# A nanobody against a bacterial tRNA-binding protein

## The starting interface

The starting design was a 112-residue nanobody (VHH) directed at a bacterial tRNA-binding protein. All structures and binding effects described here were computed, and none was measured in a laboratory.

Target sequence: MAAQAPDPASPTPPPIAPVITIEDFARVSVRVGTVVDAQPFPEARKPAIRLWVDFGPPLGVRQSSAQLTVHYTPDRLIGRQVLAVVNLPPRRVAGFESQVLVLGLPDGNGDVVLLRPDFLVPNGGAMY

Starting nanobody: EVQLVESGGGLVQAGGSLRLSCVASGIDISGDRLAWYRQPPGNERDWVATIQEDVTLYADSVKGRFTVSRDNAKNTLYLQMNSLEPEDTATYYCWDDTNDIWGQGTLVTVSS

Structure prediction before any mutation:
Amino acid sequence: MAAQAPDPASPTPPPIAPVITIEDFARVSVRVGTVVDAQPFPEARKPAIRLWVDFGPPLGVRQSSAQLTVHYTPDRLIGRQVLAVVNLPPRRVAGFESQVLVLGLPDGNGDVVLLRPDFLVPNGGAMY
Amino acid sequence: EVQLVESGGGLVQAGGSLRLSCVASGIDISGDRLAWYRQPPGNERDWVATIQEDVTLYADSVKGRFTVSRDNAKNTLYLQMNSLEPEDTATYYCWDDTNDIWGQGTLVTVSS
């Protein structure tokens, strides 16, 4: 899955989606992992960084493409914990298989700011 | 003046051990998210290990060989490095992620 930021041209939040159940929420598997490698992604149409994220067993290392070049460089990403959706189908972005959706929020300019746990937690921890 | 100062680097033969220290002054690092990074000669900086409270995380390349720890009474972060390999040769830096402060580094050279 290519990690895509929310539309940066929209400074207001999108409308709240229709009501869901707690069971609907539980079907989205969001896990914490640590970035163990990051590389520039010049082949991508929009500026992006390729990430390899270790979620611990049983998932191990998964890769992702994310539009992070405004606030981040590859060297500043390595060692950082991130949150990702891990149960979406993979996507190919410019020949790179993006396996998880790394999560972020738009800042005041619509540029991506990553989510991470407030305190260090074990890799593979599930959001609830 | 706030500083992190690494020490304990040096030359060691493959298979050997070293313990690095990172002493903080001017701040209390208790409870902070603290990390070790290393920069091999001619290469980019790599993450080694992170500790906060009782949680530790390790890069796969060092897992089982390196141990990060801290002594809050001495305001000090440690890295115990065992079973050293030539690939471990690098300048090692400590980082207080919570306050965004880096040490100046200590060189570790592992000879074959």
């Amino acid at each position: 899955m290519a990690a895509q930021a929310p539309d940066p041209a929209s400074p207001t939040p999108p409308p709240i989606a229709p009501v869901i159940t707690i069971e609907d929420f539980a079907r989205v598997s969001v896990r914490v992992g640590t970035v163990v490698d990051a590389q520039p992604f010049p082949e991508a149409r929009k500026p992006a960084i390729r990430l390899w994220v270790d979620f611990g067993p049983p998932l191990g290392v998964r890769q992702s493409s994310a539009q992070l070049t405004v606030h981040y460089t590859p060297d500043r990403l390595i060692g950082r914990q991130v949150l990702a959706v891990v149960n979406l189908p993979p996507r190919r972005v410019a020949g790179f298989e993006s396996q998880v959706l790394v999560l972020g929020l738009p800042d005041g300019n619509g540029d991506v700011v990553l989510l991470r746990p407030d305190f260090l937690v074990p890799n593979g921890g599930a959001m609830y | 003046e706030v500083q992190l100062v690494e020490s304990g680097g040096g030359l060691v033969q493959a298979g050997g051990s070293l313990r690095l220290s990172c002493v903080a002054s001017g701040i209390d690092i208790s409870g902070d998210r603290l990390a070790w990074y290393r920069q091999p000669p001619g290469n980019e900086r790599d993450w080694v290990a992170t500790i906060q409270e009782d949680v530790t995380l390790y890069a796969d390349s060092v897992k089982g060989r390196f141990t990060v720890s801290r002594d809050n009474a001495k305001n000090t972060l440690y890295l115990q490095m065992n079973s050293l390999e030539p690939e471990d040769t690098a300048t090692y830096y400590c980082w207080d992620d919570t306050n965004d402060i880096w040490g100046q580094g200590t060189l570790v050279t592992v000879s074959s």

Residues are numbered sequentially along each chain, not by an antibody scheme.

The nanobody sat across the target's R116–N123 loop and a neighbouring patch around I78. In CDR2, T50, Q52, V55 and L57 gathered around the target's L120, and Q52 also hydrogen-bonded to its backbone. R33 of CDR1 bonded to the backbone of the target's P117 and D118 while lying near the like-charged R116, which formed a salt bridge with D97 of CDR3. From the framework, Y37 and W47 covered the I78 patch, and D60 lay near another negative charge, the target's D54.

Each design was made from, and compared with, the best one so far, called the reference.

## Around the target's R116–N123 loop

The paired CDR2 edits V55→I and L57→A gave a large predicted loss. V55 had rested against the target's L120, V121 and P122, and L57 against Q81 and L120, but the edited nanobody could not be placed reliably. Alanine may have left L120 poorly covered, although crowding by isoleucine could also have contributed.

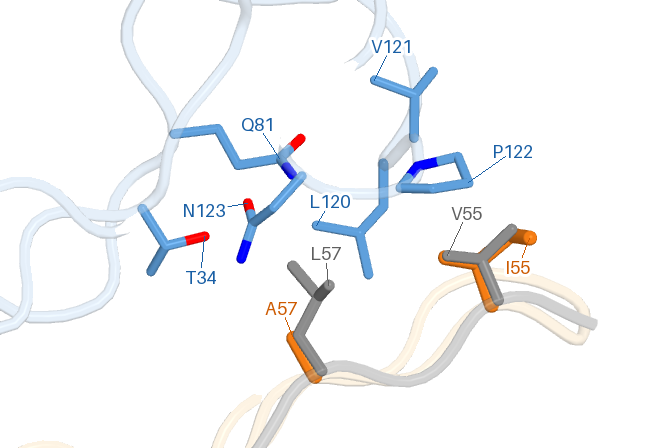
V55→I and L57→A near the target's Q81 and L120–P122, with old side chains in gray, new ones in orange and target residues in blue. Only one of the repeated predictions is pictured each time, with dashes for its possible hydrogen bonds; the text goes by what most predictions agree on, which may be fewer bonds.

With R33→S in CDR1, predicted binding was much weaker. No dependable binding mode emerged. Serine is probably too short to make arginine's hydrogen bonds to the target backbone at P117 and D118, which suggested that those bonds outweighed any repulsion from R116.

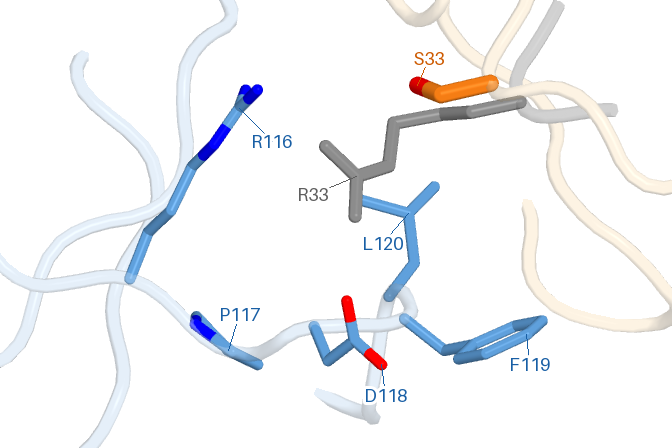
R33→S beside the target's R116, P117 and D118.

Combining R33→I with D100→E in CDR3 was predicted to be deleterious. Isoleucine gave up the backbone hydrogen bonds and only grazed the target's L120. E100 formed a salt bridge with the target's R76, where D100 had held no stable contact, but this apparently did not make up the difference.

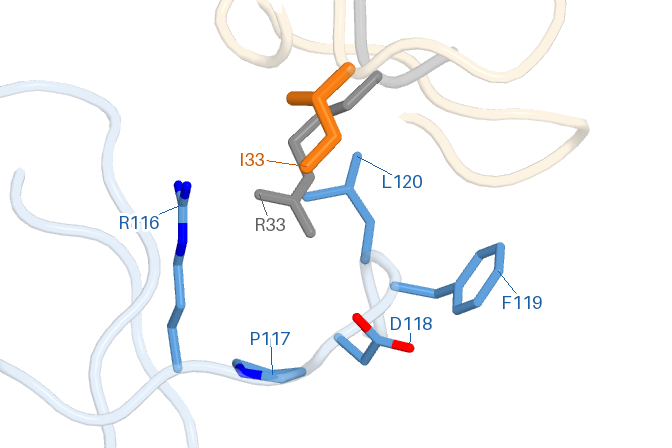
R33→I beside the target's R116–L120 stretch.

V55→M alone produced a predicted gain, and this design became the reference. Methionine met the same target residues as valine: L120, V121 and P122. Its longer, unbranched side chain may have moulded itself more closely to that nonpolar surface.

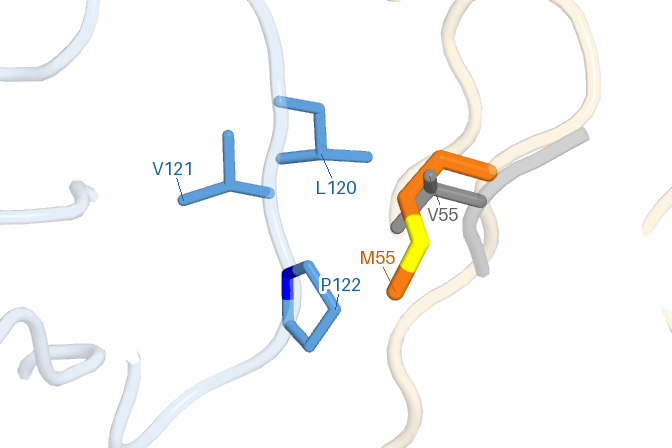
V55→M with the target's L120, V121 and P122.

The design carrying Q52→F and L57→E was expected to be a much weaker binder. Its position on the target was uncertain. Phenylalanine's side chain cannot replace glutamine's hydrogen bond to the backbone of the target's L120, and glutamate put a charge where leucine had covered Q81 and L120. Either edit could have been responsible.

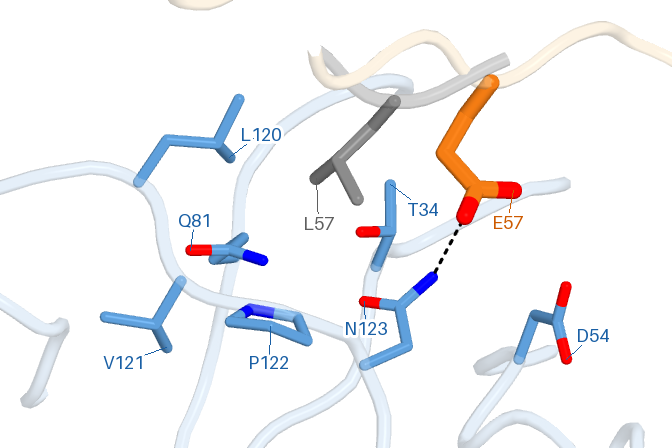
L57→E near the target's T34, Q81 and L120.

A large predicted loss followed R33→W with D97→E. In the reference, both binder residues had engaged the target's R116, R33 by lying against it and D97 through a salt bridge. The variant yielded no trustworthy complex. Tryptophan probably could not reproduce arginine's backbone bonds, and glutamate, though still negative, may have shifted the bridge.

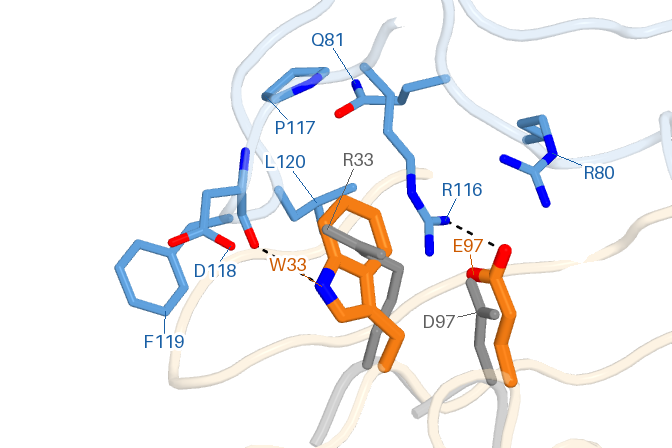
R33→W and D97→E around the target's R116, P117 and D118.

Introducing two tyrosines into CDR2, T50→Y and L57→Y, was predicted to be strongly deleterious. Both original residues had touched the target's L120, and no convincing arrangement was found after the edits. Two aromatic rings may have been too bulky for the space around that leucine.

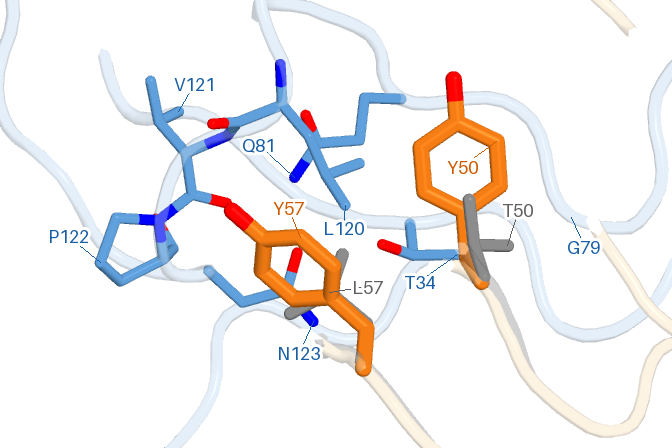
T50→Y and L57→Y laid onto the earlier design's pose, near the target's G79, Q81 and L120.

Predicted binding was far weaker with R33→Q and Q52→W. These edits replaced two residues that had hydrogen-bonded to the target loop's backbone, and the model did not settle on a placement. Glutamine's shorter reach and tryptophan's bulk were both plausible causes.

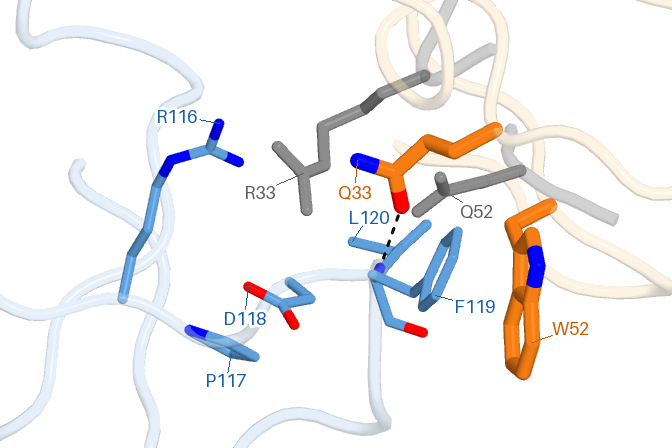
R33→Q and Q52→W along the target's R116–L120 stretch.

## The target's F119 and its neighbours

E53→R in CDR2 together with N99→H in CDR3 was predicted to be beneficial, and both edits entered the reference. E53 had made no lasting contact, whereas R53 lay against the target's F119, as arginine's flat guanidinium group often does with aromatic rings. Binder position 99 had no stable partner before or after. The contacts pointed to R53, but the two edits were not made separately.

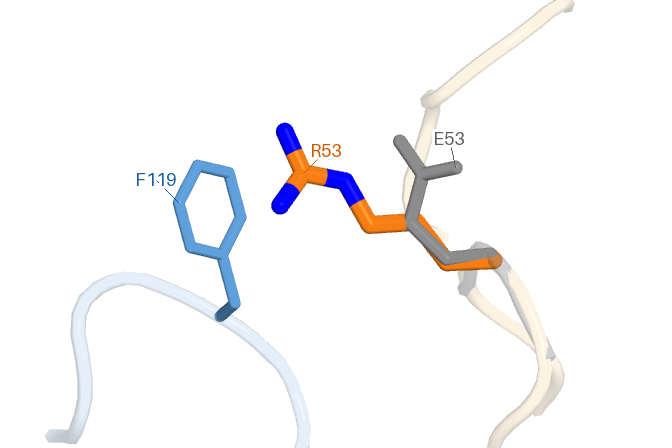
E53→R beside the target's F119.

Reversing a charge with R33→D brought a large predicted loss. Aspartate might seem a natural partner for the target's R116, yet the complex could no longer be modelled with confidence. A short carboxylate cannot donate hydrogen bonds to the backbone at P117 and D118, which probably mattered more than charge pairing.

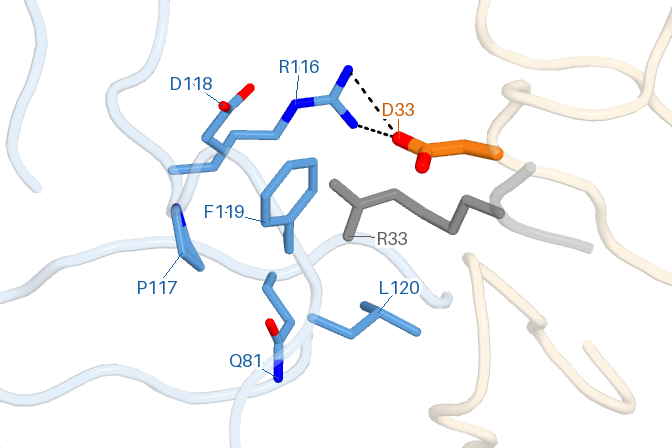
R33→D near the target's R116, P117 and D118.

The combination of R53→G and D97→R was expected to bind far more weakly. Glycine removed the side chain that had met the target's F119, and arginine turned the salt-bridge partner of the target's R116 into a like charge. Repulsion was a reasonable suspect, but with no reliable structure and two edits at once, the cause stayed open.

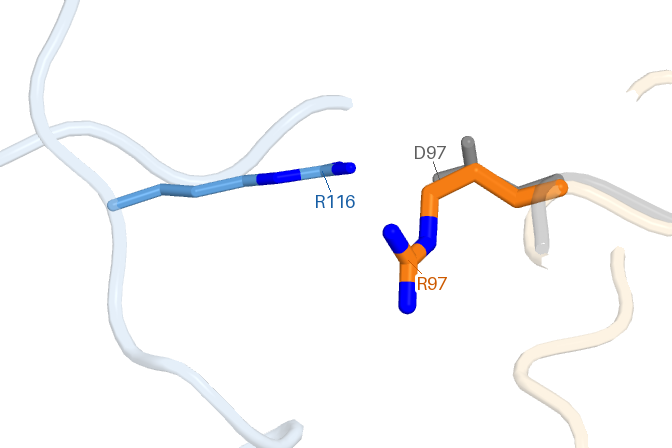
D97→R laid onto the earlier design's pose, beside the target's R116.

R53→V with M55→F was predicted to be strongly deleterious. Valine only brushed the target's F119, while phenylalanine kept methionine's contacts with L120, V121 and P122, and the binder's R33 came to rest against R116. Reduced contact with F119 or an awkward fit of the rigid ring may have contributed, though the contacts hardly explained so large a change.

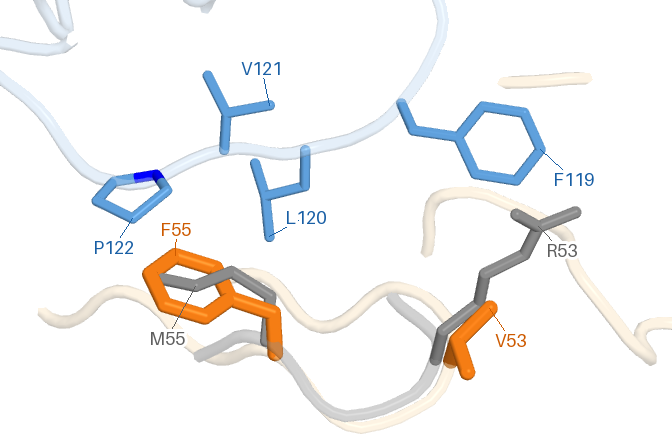
R53→V and M55→F along the target's F119–P122 stretch.

For R53→I with M55→T, the predicted loss was large. Isoleucine stayed against the target's F119 and the binder's R33 again gained contact with R116, but threonine no longer reached P122. A short, polar side chain may have suited that nonpolar patch poorly, although losing the arginine could also have counted.

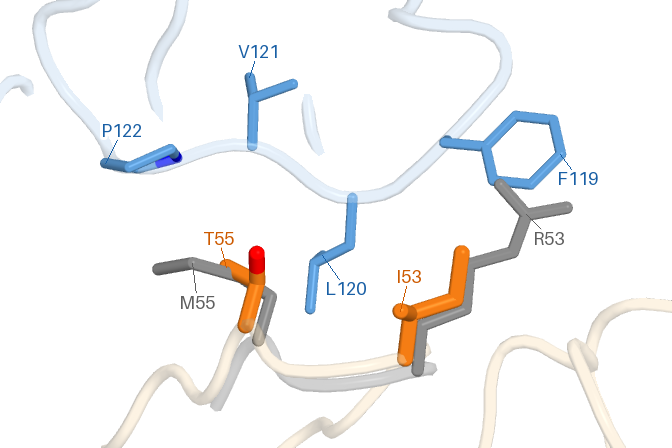
R53→I and M55→T with the target's F119, L120, V121 and P122.

## From the target's G79 to its L120 loop

Predicted binding was stronger with T50→S in CDR2 and D100→E in CDR3, and this design became the reference. Threonine had sat against the target's L120, whereas serine made only light contact with G79 and L120. D100 had by then formed a salt bridge with the target's R76, which E100 lacked, the reverse of the earlier D100→E design. That bridge therefore seemed to depend on context, and the contacts did not explain the gain.

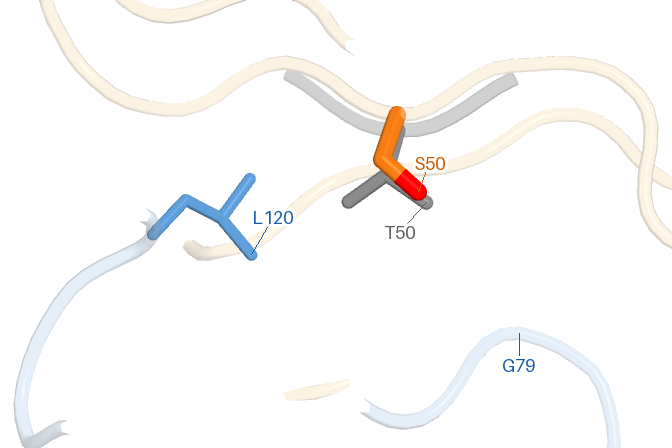
T50→S near the target's G79 and L120.

The single edit D97→Y caused a large predicted loss. Tyrosine gave up the salt bridge with the target's R116, instead hydrogen-bonding to the G79 backbone and leaning on R80, while the binder's S50 settled against L120. The new contacts apparently could not replace a negative charge beside R116.

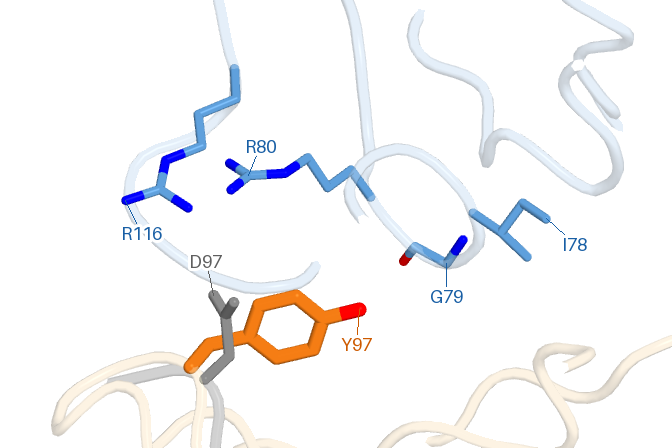
D97→Y among the target's I78, G79, R80 and R116.

With R33→E and M55→W, the nanobody was expected to be a much weaker binder. It could not be positioned with any certainty. Glutamate cannot donate arginine's hydrogen bond to the backbone of the target's D118, and tryptophan may have been too large for methionine's place on L120, V121 and P122.

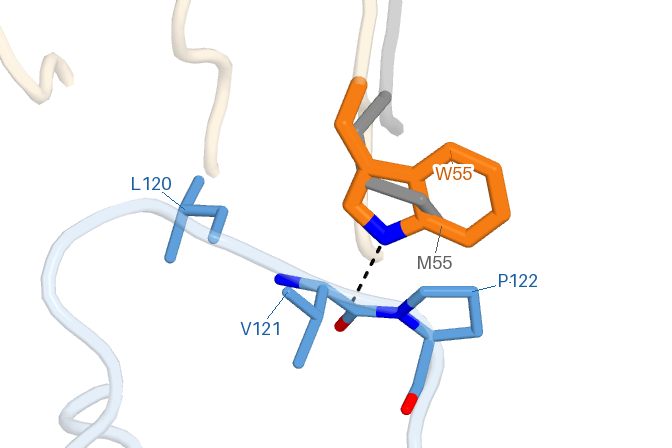
M55→W beside the target's L120, V121 and P122.

R53→W on its own was predicted to be deleterious. In this reference, arginine had only glancing contact with the target's F119, and tryptophan did no more. The contacts offered no clear explanation, though exposing a large hydrophobic ring or removing a positive charge may have carried a cost.

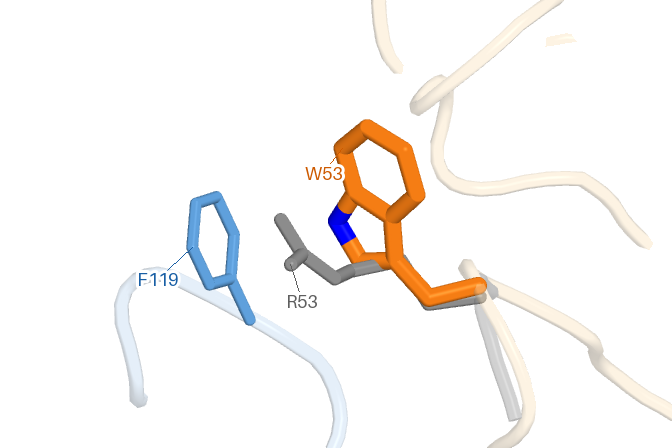
R53→W beside the target's F119.

I51→L in CDR2 was predicted to be about neutral, and the reference kept isoleucine. Both side chains merely skimmed the target's L120, consistent with a conservative exchange at a position with little direct role in the interface.

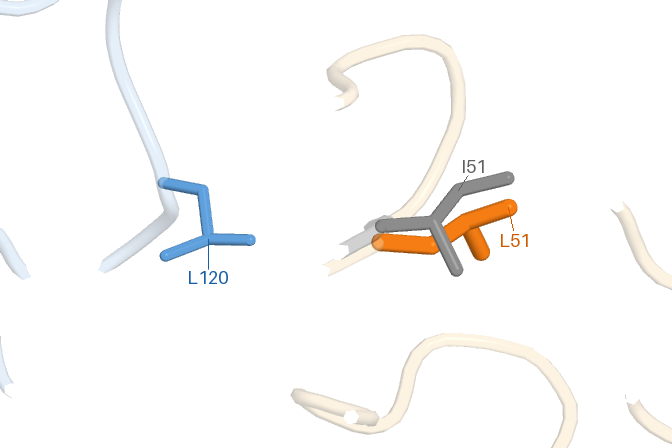
I51→L near the target's L120.

Pairing R33→S with E100→Y made predicted binding weaker. Arginine had bonded to the backbone of the target's D118 and lain against L120, while serine kept only a faint contact with L120. Tyrosine just reached the target's R116, where glutamate had had no stable partner. The result agreed with the earlier loss from R33→S alone, though it was less severe.

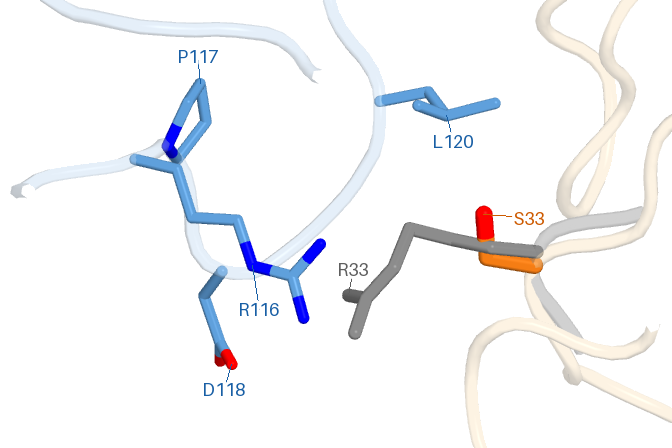
R33→S near the target's R116, P117, D118 and L120.

## The whole interface

The best design overall carried T50→S, E53→R, V55→M, N99→H and D100→E. It was expected to be a much stronger binder than the starting nanobody, and its interface was modelled with confidence.

Final nanobody: EVQLVESGGGLVQAGGSLRLSCVASGIDISGDRLAWYRQPPGNERDWVASIQRDMTLYADSVKGRFTVSRDNAKNTLYLQMNSLEPEDTATYYCWDDTHEIWGQGTLVTVSS

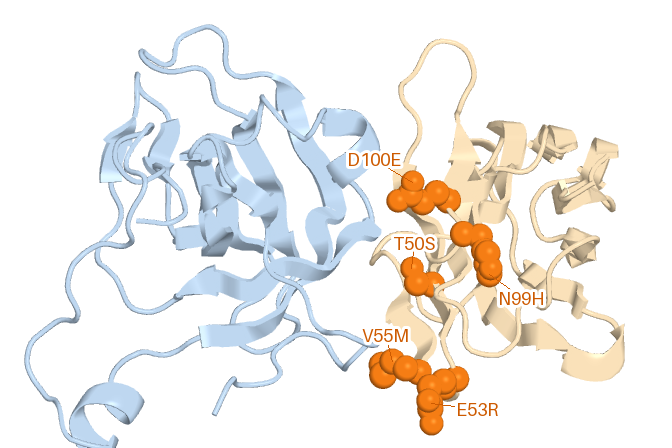
The final complex, with the target in pale blue, the nanobody in pale orange and side chains that differ from the start as orange spheres.

The predictions favored a binder that hydrogen-bonded to the backbone of the target's R116–N123 loop and placed a negative charge beside R116. The binder's R33 and D97 had the firmest support, because single edits at each gave large predicted losses. Every design that replaced R33 fared worse, including those with acidic residues, so its closeness to the target's R116 was a poor reason to change it.

Around the target's L120, the predictions favored nonpolar cover without aromatic bulk. Flexible methionine at binder position 55 was the only gain isolated by a single edit. Q52 supplied a backbone hydrogen bond and L57 an aliphatic surface, while position 50 accepted small serine or threonine. Designs with aromatics at 50, 52, 55 or 57, or with alanine or glutamate at 57, all showed large predicted losses, although each carried a second edit.

At the edge of the site, arginine at binder position 53 was preferred to tryptophan, while the separate contributions of S50, H99 and E100 remained unresolved. The framework aromatics Y37 and W47 still covered the target's I78 patch, and the binder's D60 still lay near the target's D54, but none of the three was edited. Overall, the predictions favored keeping the binder's R33, Q52, M55, L57 and D97, and avoiding edits that removed backbone hydrogen bonds, broke the salt bridge to the target's R116 or crowded its L120.